# Side-chain replacements in a minibinder against a bacterial NTF2 fold protein

A tyrosine in a loop of the target, a bacterial NTF2 fold domain-containing protein, marked the site addressed by a 70-residue minibinder. All structures and effects on binding described here were computed, not measured, and may be mistaken.

Target sequence: MRLSLFAPASILLAASLVAAQQPRPHNYVPPNGYVPDAETAVQIAVAVWSPIYGREKIEQEKPYRAVLKGDVWTVVGSLPSAYQLGGVAEIEISKKDGRVLRVTHGK

Starting binder sequence: GVYLDPDKKILNIDGKEYTFKDIAKMAGVDPKDVGELQLHYDYDGDYKAIVIDKNGNMEIVPIYKSKKSQ

Folding the sequences together gives this model.
Amino acid sequence: MRLSLFAPASILLAASLVAAQQPRPHNYVPPNGYVPDAETAVQIAVAVWSPIYGREKIEQEKPYRAVLKGDVWTVVGSLPSAYQLGGVAEIEISKKDGRVLRVTHGK
Amino acid sequence: GVYLDPDKKILNIDGKEYTFKDIAKMAGVDPKDVGELQLHYDYDGDYKAIVIDKNGNMEIVPIYKSKKSQ
């Protein structure tokens, strides 16, 4: 797309944002959202966490579990033993559009 | 699943004590139906429990939200 050269500088910046949002003719929108199930949410979580926290650290926090509340998946890793207090990887993902809403790792 | 005395105190936050039964009740899970319970602490100072019943259903239960996260 060619941005208009006849817009003022402020309008060109706004036109650039509008051009970035310009609709594409071929976009599938699934009826159950881009993250339809827990398995998909877990795969996204591991893919996001691994470059941030390290693959080996994330692999040590198996199993990963997902729960859906409203339109948000929360995916968490696990501690090595029950009733232990500690921190693991966590992520919140939009079910509808796959946006990563929150990424953190506890202590 | 691990059997715990439901009255066993498993967490103390600022002097407030929580038993296994307290956490299970907060998750809406009968203590005898709890398959796994984990206690998570994050960098914002928030505490939450992950309660997994015998069927594998997971509830994430906020226990304490720090002033930083409010």
């Amino acid at each position: 797309m060619r941005l208009s050269l006849f817009a003022p500088a402020s309008i060109l910046l706004a036109a650039s944002l509008v051009a970035a949002q310009q609709p594409r003719p071929h976009n599938y929108v699934p009826p159950n959202g881009y993250v339809p199930d827990a398995e998909t949410a877990v795969q996204i979580a591991v893919a996001v966490w691994s470059p941030i926290y390290g693959r080996e650290k994330i692999e040590q926090e198996k199993p990963y579990r997902a729960v859906l509340k409203g339109d948000v998946w929360t995916v968490v890793g696990s501690l090595p033993s029950a009733y232990q207090l500690g921190g693991v990887a966590e992520i919140e993902i939009s079910k509808k559009d796959g946006r990563v809403l929150r990424v953190t790792h506890g202590k | 699943g691990v059997y715990l005395d439901p009255d066993k105190k498993i967490l103390n936050i600022d002097g407030k004590e929580y038993t296994f039964k307290d956490i299970a009740k907060m998750a809406g899970v009968d203590p005898k139906d709890v398959g796994e319970l984990q206690l998570h602490y994050d960098y914002d100072g928030d505490y939450k429990a992950i309660v997994i019943d015998k069927n594998g259903n997971m509830e994430i239960v906020p226990i304490y939200k720090s002033k930083k996260s409010q």

In the starting model, that tyrosine, Y83, lay against binder residues L4, F20 and L37. The binder's third strand ran along the same target loop, making backbone hydrogen bonds to Y83 and G86, while its fifth strand covered target V67, T74 and V76. Each variant was built on the best design so far, called the template, and compared with it.

## G35K

G35K was predicted to be neutral and was not kept. Neither glycine nor lysine at this third-strand position held a steady contact with the target. Elsewhere, the salt bridge from binder E59 to target K69 disappeared without evident cost.

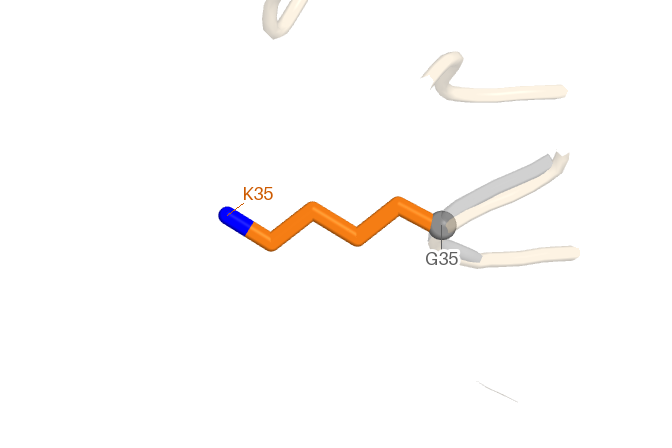
The G35K site, with no target residue near enough to draw; close-ups show the old side chain in gray, the new in orange and target residues in blue. The close-ups each come from a single predicted structure, whose polar contacts are dashed; the text follows the consensus of the predictions, so the two can differ.

## I60Q

Predicted affinity fell with I60Q, so the template stood. On the fifth strand, isoleucine had rested against target V67 and T74, whereas the glutamine variant could not be placed reliably. A polar amide probably suits this largely nonpolar patch less well than a branched hydrocarbon does.

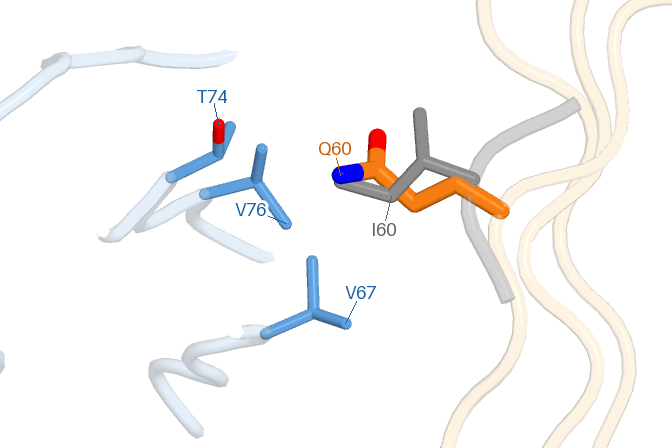
I60Q beside target V67, T74 and V76.

## L37M

L37M left predicted affinity about level, and leucine stayed. Methionine preserved the third strand's packing against target Y83, although the backbone hydrogen bond to that residue was lost. The ring appeared to accept either hydrophobic neighbor.

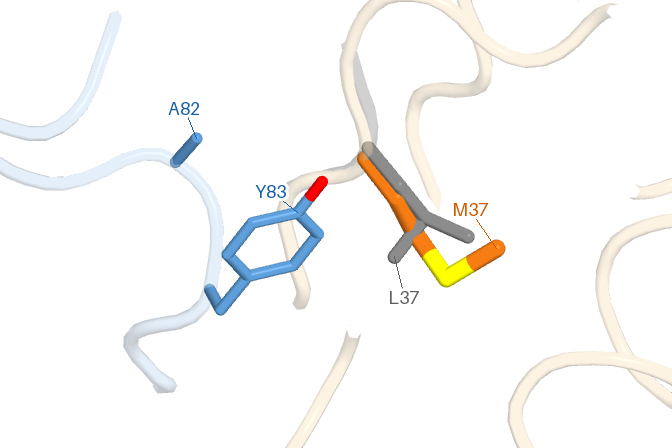
L37M with target A82 and Y83.

## Y47F

The Y47F variant roughly tied with the template and was set aside. Both rings at this fourth-strand position touched target L85, suggesting that the hydroxyl contributed little. Binder F20 lost its contact with target Y83.

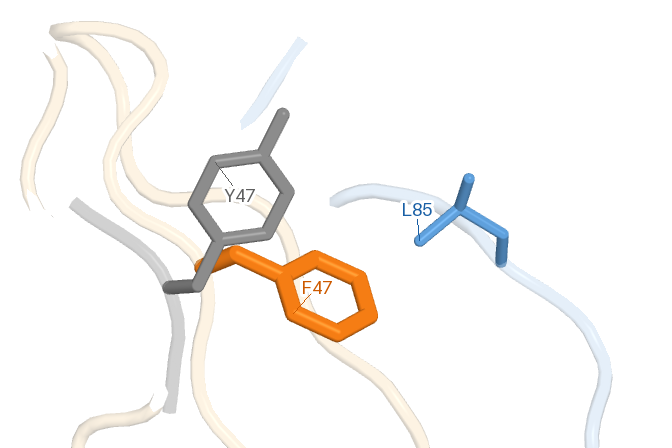
Y47F next to target L85.

## Y43Q

Y43Q made no appreciable difference to the prediction and was not adopted. The tyrosine, in a binder loop, had leaned on target K107; glutamine instead touched G106 and hydrogen-bonded to the H105 backbone. Binder Y41 also stopped packing against K107, so gains and losses may have cancelled.

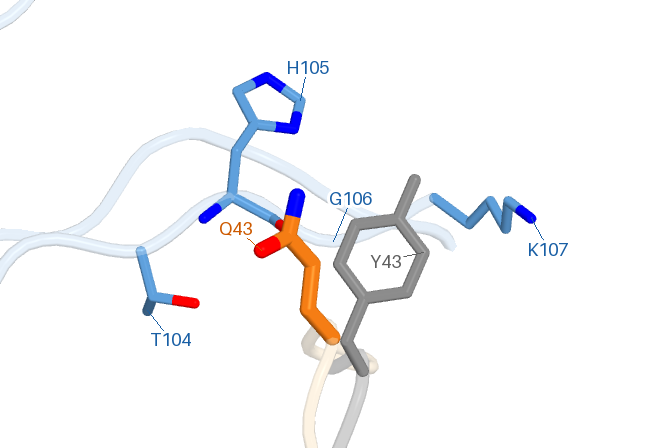
Y43Q alongside target T104, H105, G106 and K107.

## Y41K

Predicted affinity increased with Y41K, and this variant became the template. Lysine retained the third-strand tyrosine's contact with target L85 and its backbone pairing with G86, but gave up the packing and backbone bond to K107. Binder D42 also came near the like-charged target E90. These contact changes did not explain the gain.

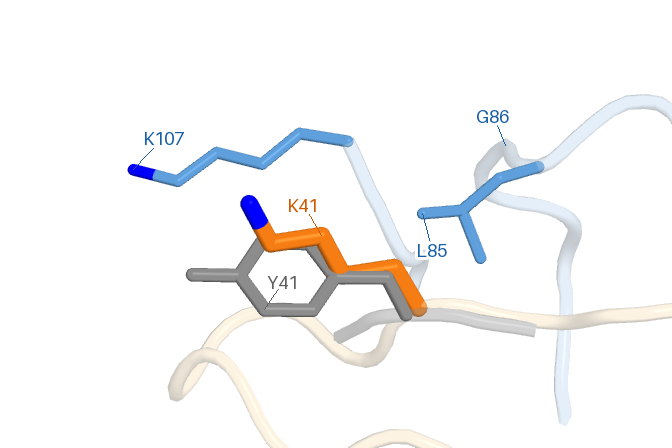
Y41K with target L85, G86 and K107.

## H40R

H40R was predicted to be strongly deleterious and was discarded. From the third strand, histidine had nestled among target V76, L79 and V88, of which arginine reached only V88. Hydrogen bonds from binder V2 to target Y83 and from binder Q38 to target L79 were lost, and new packing by binder Y43 and I50 did not compensate. A long, charged side chain probably fits this hydrophobic cluster poorly.

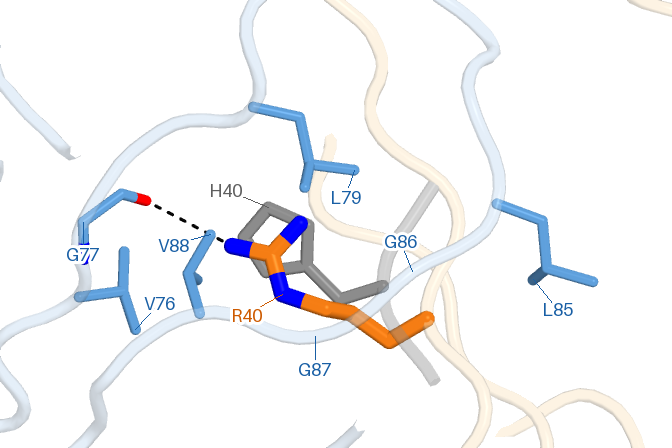
H40R among target residues including V76, L79 and V88.

## V2E+L37P+K41L

The V2E+L37P+K41L variant came out far behind in the prediction and was dropped. In the template, binder V2, in a loop, and L37 had engaged target Y83, while K41 met L85 and G86. No dependable arrangement emerged for the variant. Proline lacks a backbone amide hydrogen and may have distorted the third strand, but its effect was not isolated.

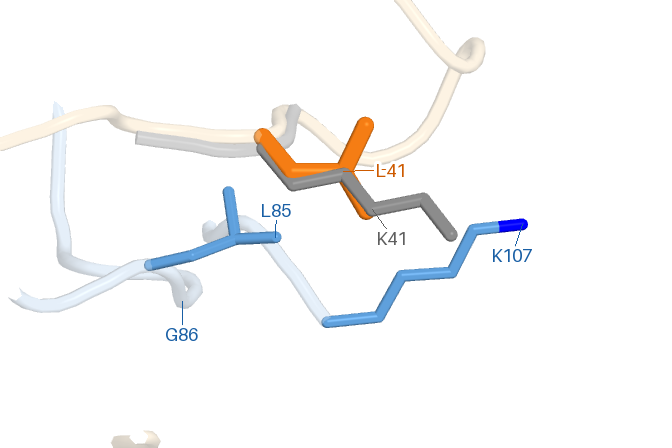
The K41L replacement with target L85, G86 and K107.

## V2I+L37N+K39 region: V2I+L37N+L39K

Predicted affinity decreased sharply for V2I+L37N+L39K, leaving the template in place. All three original residues had contacted target Y83, and L39, on the third strand, also touched L85 and paired with the G86 backbone. The variant's position on the target was uncertain. Exchanging two leucines for polar or charged residues plausibly stripped hydrophobic cover from the target loop, though no single replacement could be blamed.

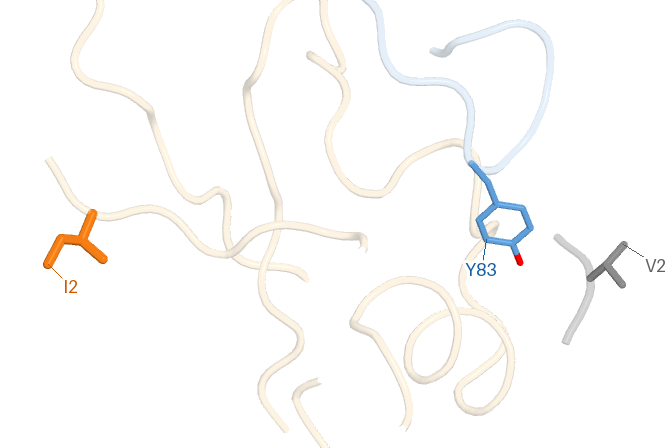
V2I near target Y83, with the variant superimposed on the earlier design's pose.

## L37F+L39V+M58E

By the score, L37F+L39V+M58E was far inferior, and it was not retained. L37 and L39 had lined the target loop around Y83 and L85, and M58, on the fifth strand, had stretched across target R65, A66, V67 and V76. The new contacts could not be assigned with confidence. A carboxylate against two valines or the shorter side chain at position 39 could have been costly, but the effects were not separable.

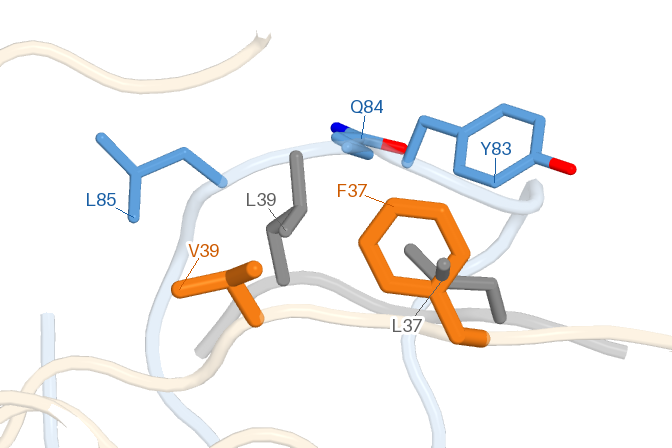
L39V and L37F beside target Y83, Q84 and L85.

## Q38R+D42S+I50Q

With Q38R+D42S+I50Q, predicted affinity fell steeply and the template was unchanged. On the third strand, Q38 had touched target S78 and hydrogen-bonded to the L79 backbone, and D42 had sat near E90. I50, on the fourth strand, had only grazed V76. The variant gave no trustworthy binding geometry. Any relief of repulsion at position 42 was presumably outweighed by other effects of the combination.

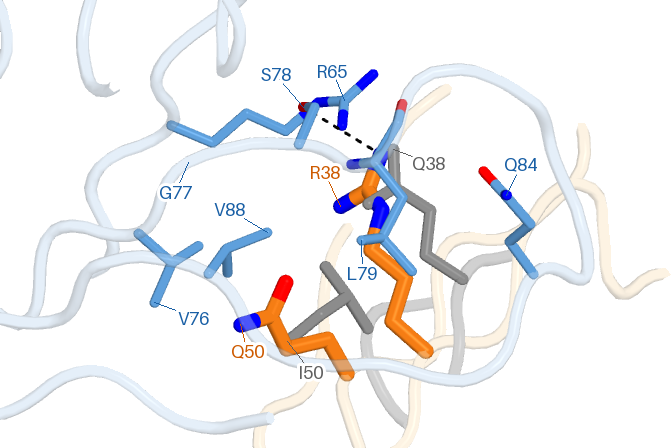
Q38R and I50Q with target residues including V76, S78 and L79.

## E36A

E36A came out behind in the prediction, so glutamate was kept. This third-strand residue had formed a salt bridge with target R65, whereas alanine made no lasting contact. Loss of the charge pair was the likeliest cause, although binder K41 also parted from target L85.

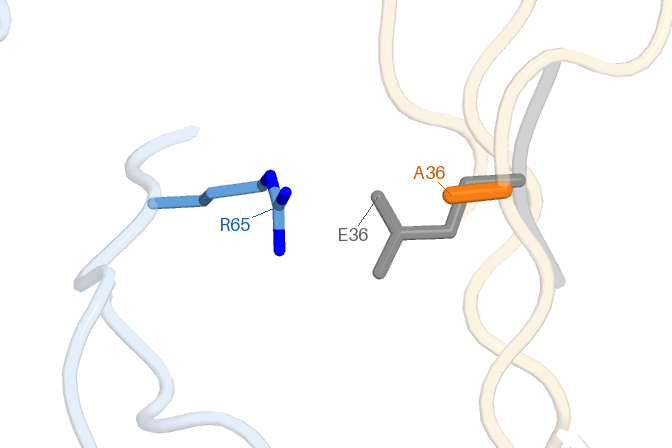
E36A opposite target R65.

## K41G

K41G was predicted to be deleterious and went no further. Glycine maintained the backbone pairing with target G86 and added a backbone bond to K107, but had no side chain to lay against L85. The hydrogen bond from binder V2 to target Y83 also vanished. Lost packing and a more flexible strand may together have outweighed the added bond.

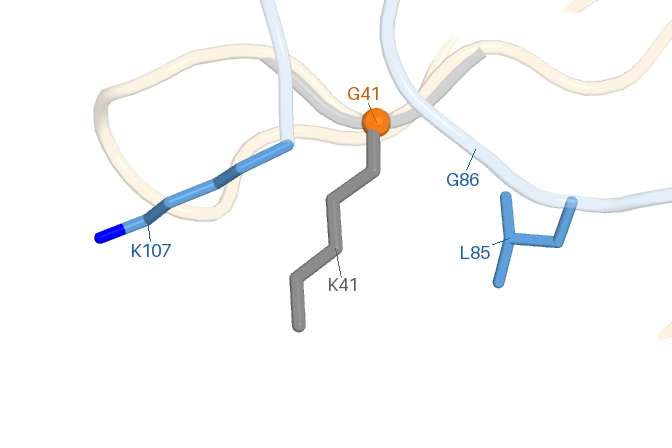
K41G with target L85, G86 and K107.

## G35K+L37F+Y43D

Predicted affinity rose with G35K+L37F+Y43D, and all three replacements entered the template. K35 made no steady target contact, and F37 lay against Y83 as leucine had. D43 traded the tyrosine's contact with target K107 for packing against H105 and hydrogen bonds to T104 and the backbone of H105 and G106, a role suited to a short hydrogen-bond acceptor.

Binder D44 also gained a salt bridge to target R102, and binder D42 and Q38 picked up packing with T104 and L79, respectively, while K41 left L85. The changes clustered around position 43, and G35K alone had earlier been neutral, but no variant separated Y43D from L37F.

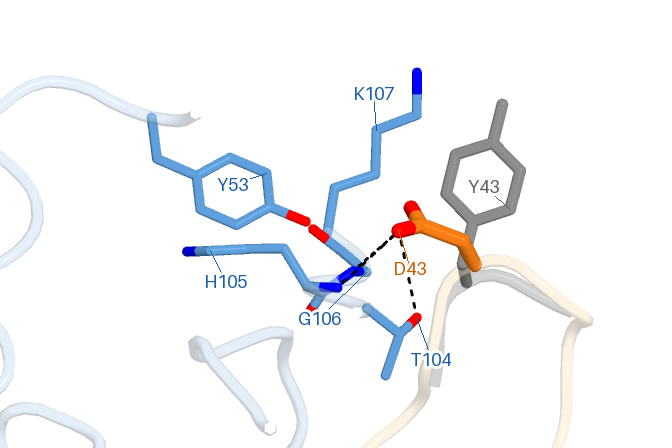
Y43D with target Y53 and the segment from T104 to K107.

## K41Y

Restoring tyrosine through K41Y was predicted to be neutral, and lysine remained. Tyrosine kept the backbone bond to target G86 and added packing against L85 and G86, while binder D43 shifted its packing from H105 to G106. Lysine's earlier advantage therefore seemed to depend on the surrounding sequence.

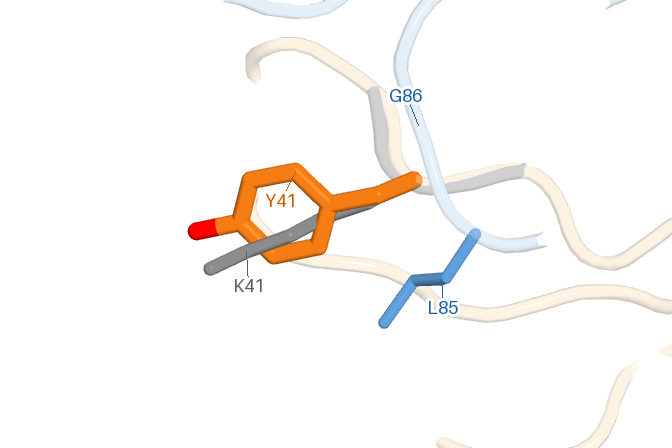
K41Y beside target L85 and G86.

## D42P

D42P caused a large decrease in predicted affinity and was rejected. In this template, the aspartate at the end of the third strand formed a salt bridge with target R102 and touched T104. The proline variant could not be positioned with any certainty. Proline removed the charge and may also have bent the backbone leading into binder D43 and D44.

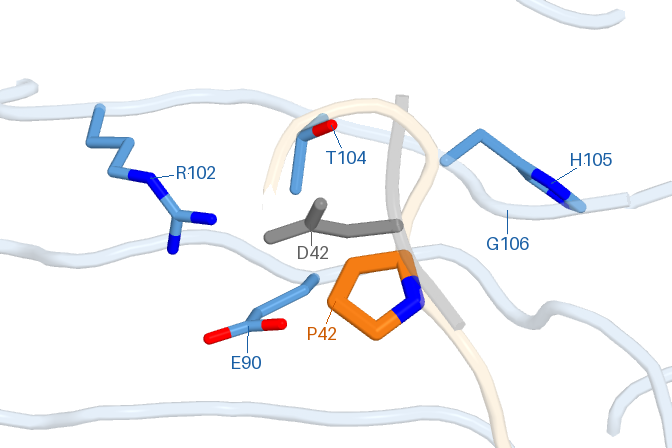
D42P near target residues including E90, R102 and T104.

## K48Y

The K48Y variant was markedly inferior by the score and was not carried forward. From the fourth strand, lysine had paired with target E90 despite lying near the positive R102. Tyrosine merely brushed V88 and E90. Binder H40 lost contact with target V76, which I50 now touched, and binder D42 lost T104. The missing salt bridge probably accounted for part of the decline.

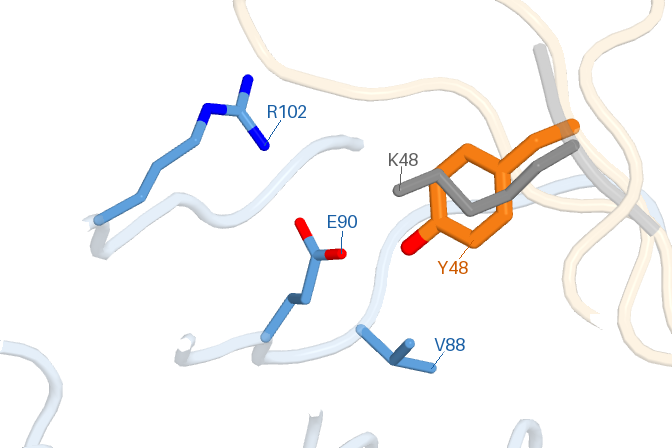
K48Y with target V88, E90 and R102.

## K48R

Predicted affinity decreased with K48R, so the template kept its lysine. Arginine preserved both the salt bridge to target E90 and the proximity to R102, and the contacts thus offered no clear explanation. Its bulkier charged group may fit less comfortably beside the target arginine.

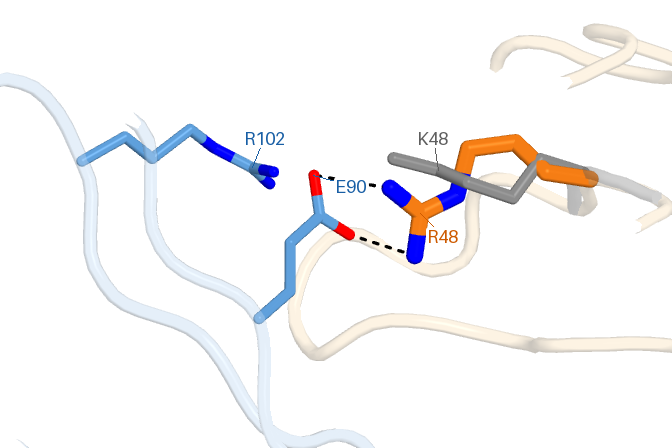
K48R facing target E90 and R102.

## Y47V

Y47V came out ahead in the prediction and was taken into the template. Valine maintained the contact with target L85, and binder K41 regained its own packing against that leucine. Since phenylalanine had been neutral here in an earlier template, the benefit probably came from valine's smaller size or its preference for strands rather than from removal of the hydroxyl.

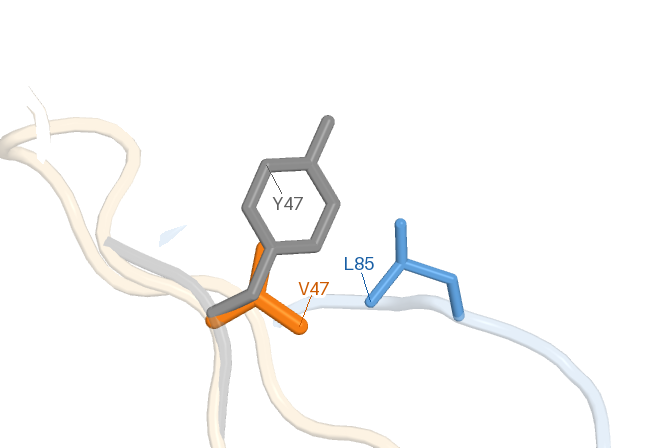
Y47V next to target L85.

## G35K+L37F+Y41K+Y43D+Y47V

The best design overall carried G35K+L37F+Y41K+Y43D+Y47V. It was far superior to the starting binder by the score, and its interface was modelled with confidence.

Final binder sequence: GVYLDPDKKILNIDGKEYTFKDIAKMAGVDPKDVKEFQLHKDDDGDVKAIVIDKNGNMEIVPIYKSKKSQ

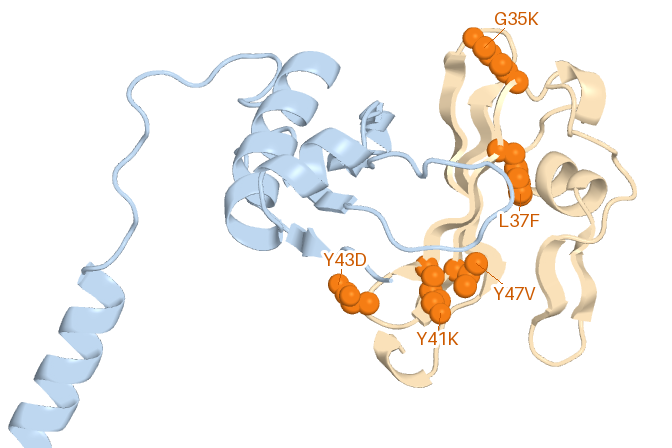
The whole final complex, with the target in pale blue, the binder in pale orange and side chains that differ from the start as orange spheres.

## What the predictions favored

The predictions favored a binder strand paired with the backbone of target G86 through positions 39 and 41, with hydrophobic support around it. Leucine, methionine or phenylalanine at binder position 37 could meet target Y83, while L39 and a compact V47 covered L85. Position 41 accepted lysine or tyrosine in the later template. Histidine at position 40 suited the cluster of target V76, L79 and V88, and the nonpolar M58 and I60 covered the surface around target V67.

Around this core, the preferred designs matched the target's charges, with binder E36 opposite R65, K48 opposite E90, and D42 and D44 opposite R102. Binder D43 hydrogen-bonded to the target segment from T104 to G106, although its individual contribution was not established.

The predictions disfavored glycine at binder position 41, proline at 42, arginine at 40 and glutamine at 60, as well as combinations that put polar residues at the hydrophobic positions 37, 39 or 58. They also argued against removing the salt bridges at positions 36 and 48, and at 48 they preferred lysine even to the similarly charged arginine.